# Fitting a nanobody to a THUMP domain

A surface that mixes nonpolar side chains, charges and an exposed strand backbone poses a chemical problem: a binder must cover the greasy parts without depriving the polar groups of partners. The THUMP domain of a probable tRNA sulfurtransferase from Sulfurisphaera tokodaii presented such a site. All structures here were modeled, so every effect on binding is a prediction rather than a measurement.

Target sequence: KGDFSKLSKVFGIASFSPADVISFSKLQDIVDFVKNKYAEKVKGKKFAIRVRRVGKHNFTSLDAAKVIGSSLYPYSSGVDLENPEIEIHVDIRQDYAYVYDKV

Starting nanobody: EVQLLESGGGEVQPGGSLRLSCAASGFSFSDYYLSWYRQAPGKQREWVSTITGSGLTEYAESVKGRFTISRDNAKNTLYLQMSSLRAEDTAVYYCAAILLYYSVDVRLNEDSYDYWGQGTLVTVKP

Structure prediction before any mutation:
Amino acid sequence: KGDFSKLSKVFGIASFSPADVISFSKLQDIVDFVKNKYAEKVKGKKFAIRVRRVGKHNFTSLDAAKVIGSSLYPYSSGVDLENPEIEIHVDIRQDYAYVYDKV
Amino acid sequence: EVQLLESGGGEVQPGGSLRLSCAASGFSFSDYYLSWYRQAPGKQREWVSTITGSGLTEYAESVKGRFTISRDNAKNTLYLQMSSLRAEDTAVYYCAAILLYYSVDVRLNEDSYDYWGQGTLVTVKP
């Protein structure tokens, strides 16, 4: 079992909101949505980006993570790839994407 | 406004040592992955070493045990301590910086880096 703080972490994961689903025709459509949704939420926080991509696109997962991340970086306290205070997930399909976070 | 400026290059005898520095201005190194690359005459630029934001280091096999990468975030400076230098280490050495938003293998595509320095020449005499 462990202490209460470990249980709270597990239950926090279980309390995720459903993902937003968006349609896109270009990477910038995803960037605009994510920036609008998360610019305020990353204030004072260190963040990380998780991109999963399935489909044929003119960009890679790394490309997407860089452009999305650079749009949020000025609002944030920086990046922490090992222990981010907020982890932003973007699951990209052919012409739609799921956007959600893990705190 | 953003610059990376290498220094410390020069001529050295085989077996000698040099310390290269790379000073950053216009941005803070602290979140960045920092790398050294080198380009010998007539050859493609090759990766030498990387140090992550958290201080994890990796080295090309050809330089392991001879080169040490380090960073001083307070001075916004990247270092490469080179020892036991050989003729094949002769090259222009470049520093490079990239801000990563998720973890990747430290062997990044050269095209991914945000900033590059102008290079400093290291010549190991035959």
């Amino acid at each position: 079992k462990g202490d209460f703080s470990k249980l709270s972490k597990v239950f926090g994961i279980a309390s995720f909101s459903p993902a937003d689903v968006i349609s896109f025709s270009k990477l910038q459509d995803i960037v605009d949505f994510v920036k609008n949704k998360y610019a305020e939420k990353v204030k004072g926080k260190k963040f990380a980006i998780r991109v999963r991509r399935v489909g044929k696109h003119n960009f890679t997962s790394l490309d997407a993570a860089k452009v999305i991340g650079s749009s949020l970086y000025p609002y944030s306290s920086g990046v922490d790839l090992e222990n981010p205070e907020i982890e932003i997930h973007v699951d990209i399909r052919q012409d739609y994407a799921y956007v959600y976070d893990k705190v | 406004e953003v610059q990376l400026l290498e220094s410390g290059g020069g001529e050295v005898q085989p077996g000698g040592s040099l310390r290269l520095s790379c000073a950053a201005s216009g941005f803070s190194f602290s979140d960045y992955y920092l790398s050294w690359y080198r380009q010998a005459p007539g050859k493609q630029r090759e990766w030498v070493s990387t140090i992550t934001g958290s201080g994890l280091t990796e080295y090309a096999e050809s330089v392991k045990g001879r080169f040490t990468i380090s960073r001083d975030n307070a001075k916004n400076t990247l270092y490469l301590q080179m020892s036991s230098l050989r003729a094949e280490d002769t090259a222009v050495y470049y520093c490079a910086a990239i801000l990563l938003y998720y973890s990747v293998d430290v062997r990044l595509n050269e095209d991914s880096y945000d900033y590059w320095g102008q290079g400093t020449l290291v010549t190991v005499k035959p």

In the starting model, the binder's CDR3 loop placed Y101 between a target helix and strand, with L99 and Y102 along the helix. From CDR1, D31 hydrogen-bonded to target Y73 and the V79 backbone, while Y33 rested on target L81. Each mutant was compared with the baseline, the best design up to that point. All edits refer to binder residues.

## S103->P

S103->P, in CDR3, was predicted to be helpful. Serine had only grazed target R50 and L81, whereas proline packed against both. Binder D31 gained packing on target V79, and binder Y102 reached target R50 while losing its contact with S61 and its hydrogen bond to the L62 backbone. Proline's ring may have supplied nonpolar surface while stiffening the loop. This mutant became the baseline.

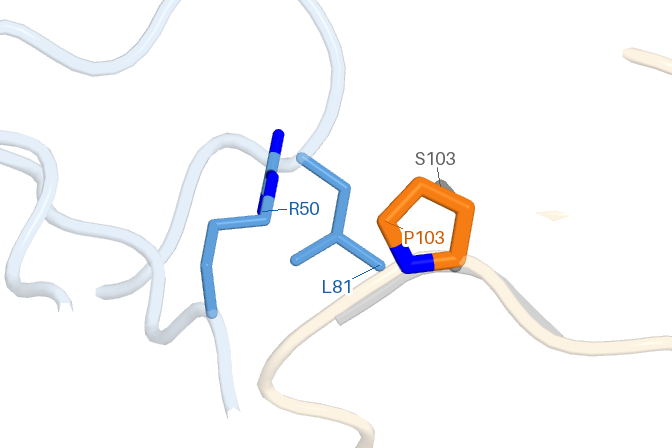
S103->P beside target R50 and L81, with the old side chain gray, the new one orange and target residues blue. Each close-up shows one of several predicted models, with close polar atoms joined by dashes; only those that persist from model to model count as bonds in the text.

## D114->Q

The D114->Q mutant scored below the baseline. This CDR3 aspartate had formed a salt bridge with K66 on the target helix, but neutral glutamine found no lasting partner. The negative charge appeared useful, and D114 stayed.

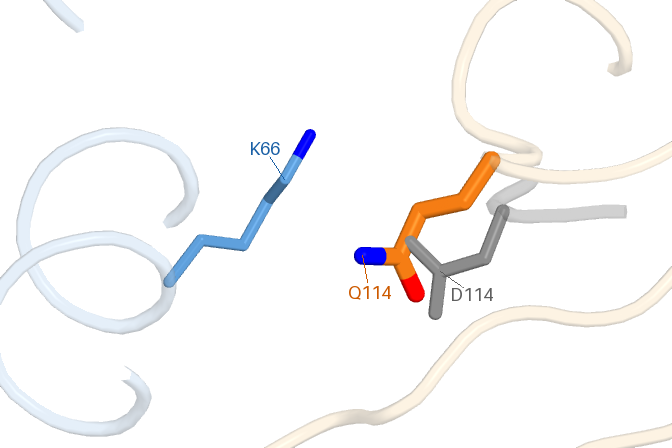
D114->Q near target K66.

## L100->P

L100->P was predicted to be harmful and was dropped. Leucine at this CDR3 position had brushed target L62, V79 and L81. Proline packed against the latter two, and the backbone of binder S112 gained a hydrogen bond to target K66. However, binder D31 and Y33 lost their packing on target V79 and L81, respectively. A closer local fit may have come at the expense of CDR1.

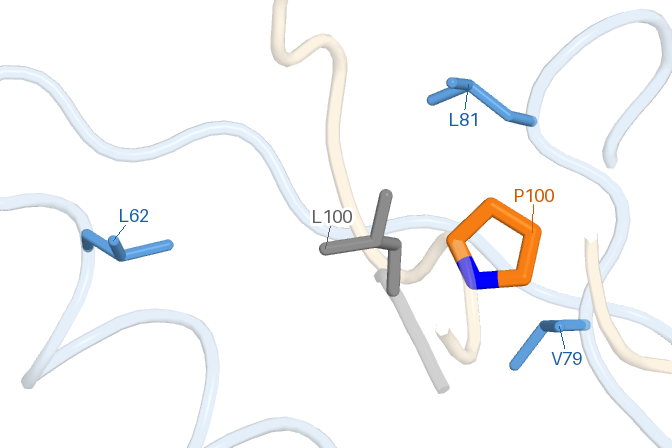
L100->P with target L62, V79 and L81.

## D31->E

Lengthening the CDR1 acid with D31->E was predicted to be harmless, scoring about level with the baseline. Glutamate kept the hydrogen bond to target Y73 and exchanged packing on V79 for a bond to its backbone. It also added a salt bridge to target K46 and contact with G78, while binder V104 and N109 met target L62. The extra contacts brought no clear benefit, perhaps because ordering a longer side chain has a cost. D31 was retained.

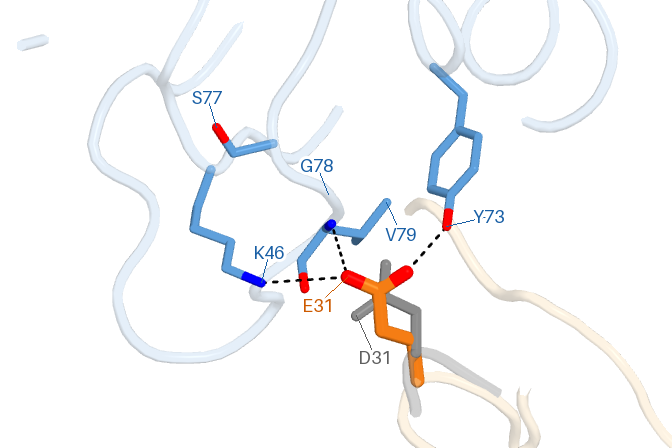
D31->E among target K46, Y73, G78 and V79.

## L99->T

L99->T scored far below the baseline. Leucine had lain against the ring of target Y73, and with threonine the binder could not be placed reliably. A shorter, more polar side chain probably covered that ring poorly.

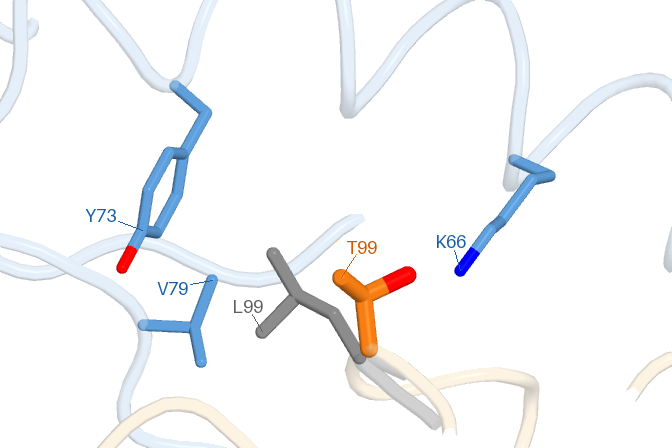
L99->T overlaid on the earlier design's pose, with target K66, Y73 and V79.

## L100->N

L100->N was predicted to be very harmful. Despite leucine's light contact with the target, substituting a polar amide left no dependable model of the complex. Direct contacts did not explain so large an effect; leucine may have supported the shape of CDR3.

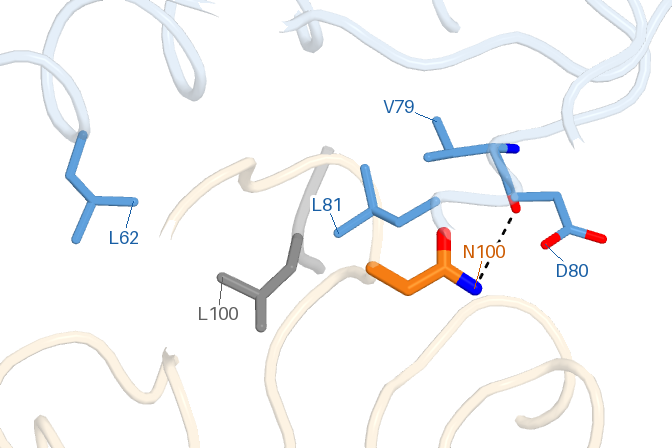
L100->N near target L62, V79, D80 and L81.

## D31->V

With D31->V, the design scored below the baseline, and its binding geometry was uncertain. Valine's side chain could not reproduce aspartate's hydrogen bond to target Y73. Since glutamate had been tolerated, the position seemed to favor an acid or hydrogen-bond acceptor.

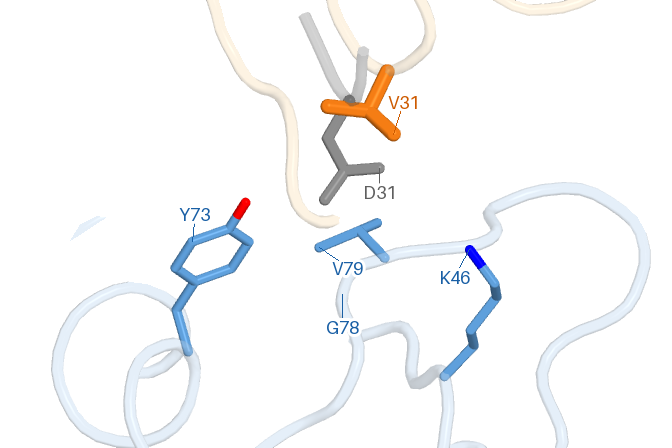
D31->V with target K46, Y73, G78 and V79.

## Y101->H

The Y101->H mutant scored far below the baseline. Tyrosine had occupied a pocket lined by target F47, I49, K66, G69, S70, Y73 and V79, with its backbone hydrogen-bonded to that of I49. Histidine yielded no trustworthy arrangement, plausibly because its smaller, more polar ring suited this largely nonpolar pocket poorly.

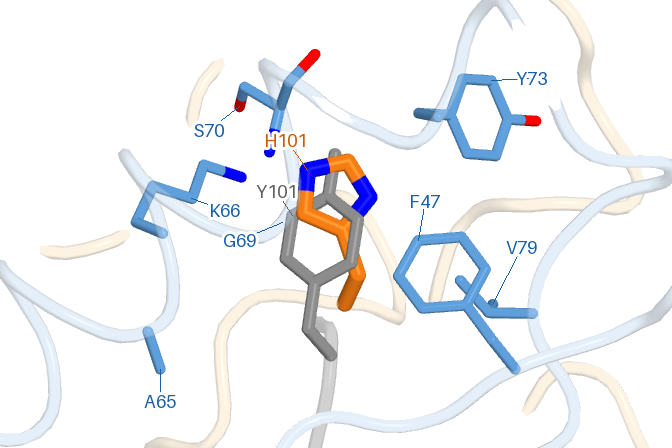
Y101->H overlaid on the earlier design's pose, among target F47, K66, G69, S70, Y73 and V79.

## L99->P

L99->P was predicted to be strongly harmful, and no convincing complex emerged. Like threonine, proline lacked leucine's reach toward target Y73. It also restricted the backbone, which may have distorted the approach to binder Y101.

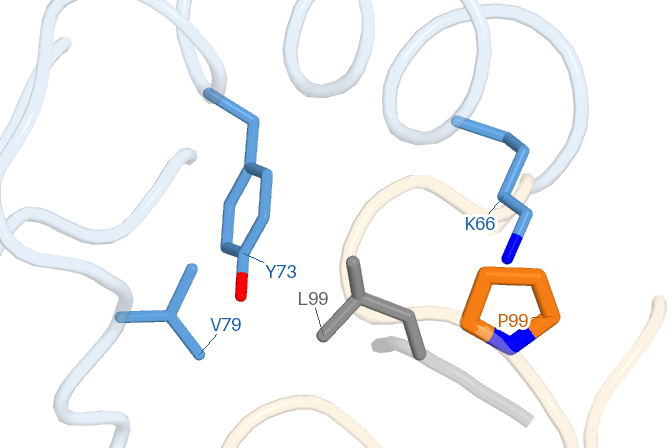
L99->P superimposed on the earlier design's pose, beside target K66, Y73 and V79.

## Y101->A

Trimming the side chain with Y101->A gave a mutant that scored far below the baseline and had no well-defined placement. Alanine could in principle keep the backbone bond to target I49, so the loss suggested that filling the pocket mattered.

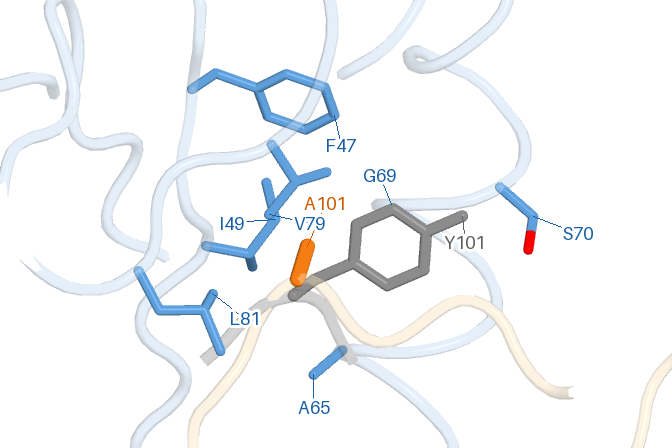
Y101->A with target F47, I49, G69, S70 and V79.

## L100->D

L100->D was predicted to be severely harmful, leaving the binder's position unresolved. Aspartate put a charge where leucine had skirted nonpolar target L62, V79 and L81. Both polar replacements fared worse than proline, suggesting a need for nonpolar character. The baseline still carried only S103->P.

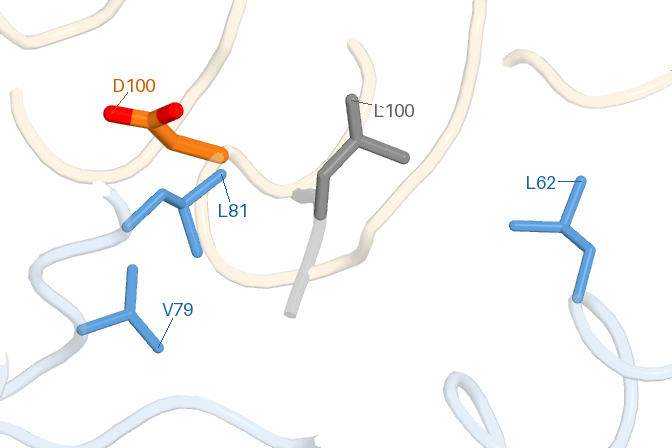
L100->D laid over the earlier design's pose, near target L62, V79 and L81.

## Y101->F

Y101->F scored above the baseline. Phenylalanine kept the same pocket contacts and the backbone bond to target I49, so the contacts alone did not explain the gain. Removing the hydroxyl may have avoided the cost of burying a polar group without a partner. The edit joined S103->P in the baseline.

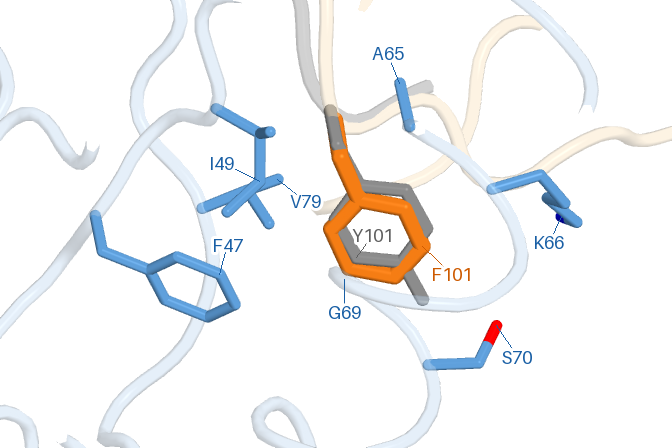
Y101->F among target F47, I49, K66, G69, S70 and V79.

## F101->L

F101->L was predicted to be very harmful. Phenylalanine had bridged the target's helix and strand, but leucine gave no reliable complex. Hydrophobicity alone seemed insufficient without the size and flatness of the ring.

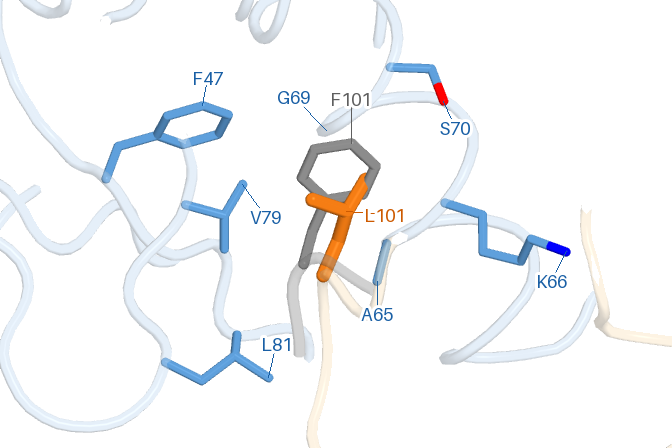
F101->L with target F47, A65, K66, G69 and V79.

## S28->V

S28->V, in CDR1, was predicted to be helpful and was carried forward. Serine and valine each made only glancing contact with target Y73, leaving the improvement unexplained at the interface. An effect on the loop's conformation was one possibility.

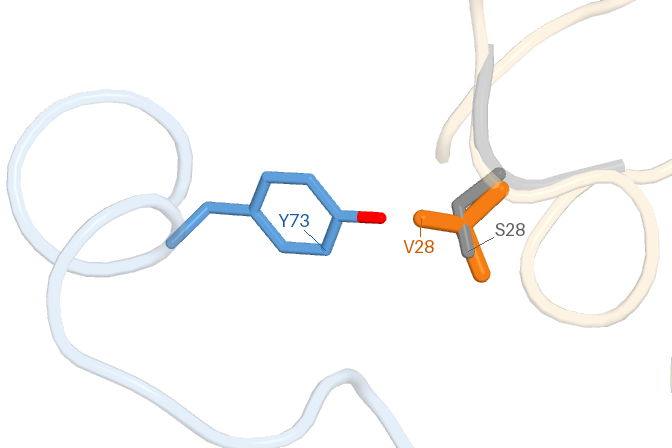
S28->V beside target Y73.

## F101->V

The F101->V mutant scored far below the baseline and could not be positioned with confidence. Short, branched valine probably left much of the space between target F47 and the helix empty, consistent with the alanine and leucine results.

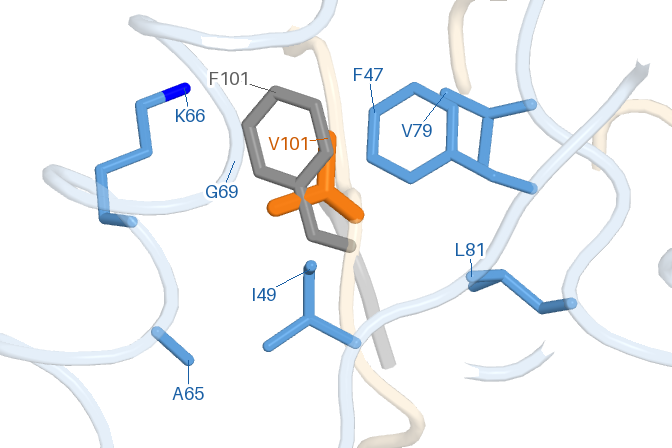
F101->V near target F47, I49, K66, G69 and V79.

## L99->K

L99->K was predicted to be strongly harmful and was rejected. In this baseline, leucine packed against target Y73 and V79, and its backbone hydrogen-bonded to K66. Lysine kept that bond and the Y73 contact but lost V79. Reduced packing and a positive charge near target K66 may both have contributed.

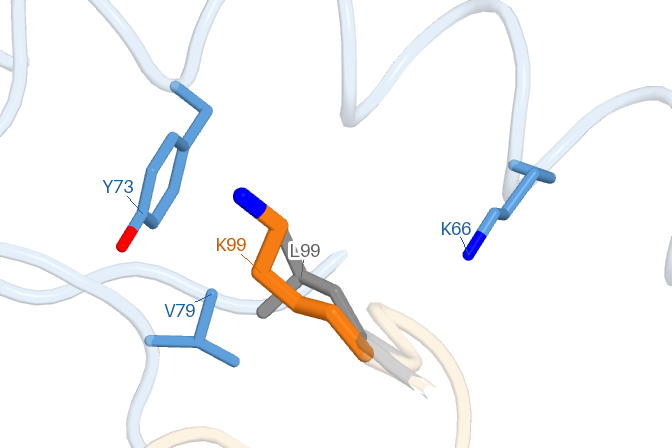
L99->K with target K66, Y73 and V79.

## S28->V + Y101->F + S103->P

The best design combined S28->V + Y101->F + S103->P. It scored far above the starting nanobody, although confidence in its predicted interface was moderate.

Final nanobody: EVQLLESGGGEVQPGGSLRLSCAASGFVFSDYYLSWYRQAPGKQREWVSTITGSGLTEYAESVKGRFTISRDNAKNTLYLQMSSLRAEDTAVYYCAAILLFYPVDVRLNEDSYDYWGQGTLVTVKP

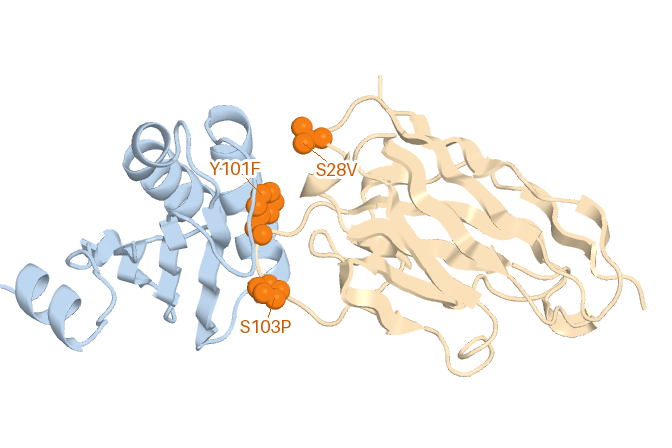
The final complex, with the target pale blue, the binder pale orange and side chains differing from the start as orange spheres.

## What the predictions favored

The predictions favored an interface centered on a six-membered aromatic ring at binder position 101, preferably phenylalanine, with its backbone paired to target I49. Around it, they preferred leucine at 99 against target Y73 and V79, leucine at 100 despite its sparse contacts, and proline at 103 against target L81. Valine outscored serine at 28 for unclear reasons.

Acidic residues suited the polar partners: aspartate or glutamate at binder position 31 for target Y73, and aspartate at 114 for target K66. Binder Y33, S54 and Y102 also contacted the target but were never varied.

The edits to avoid were smaller or nonaromatic side chains at 101, polar or charged residues at 99 and 100, proline at either of those positions, and removal of the acid at 31 or 114.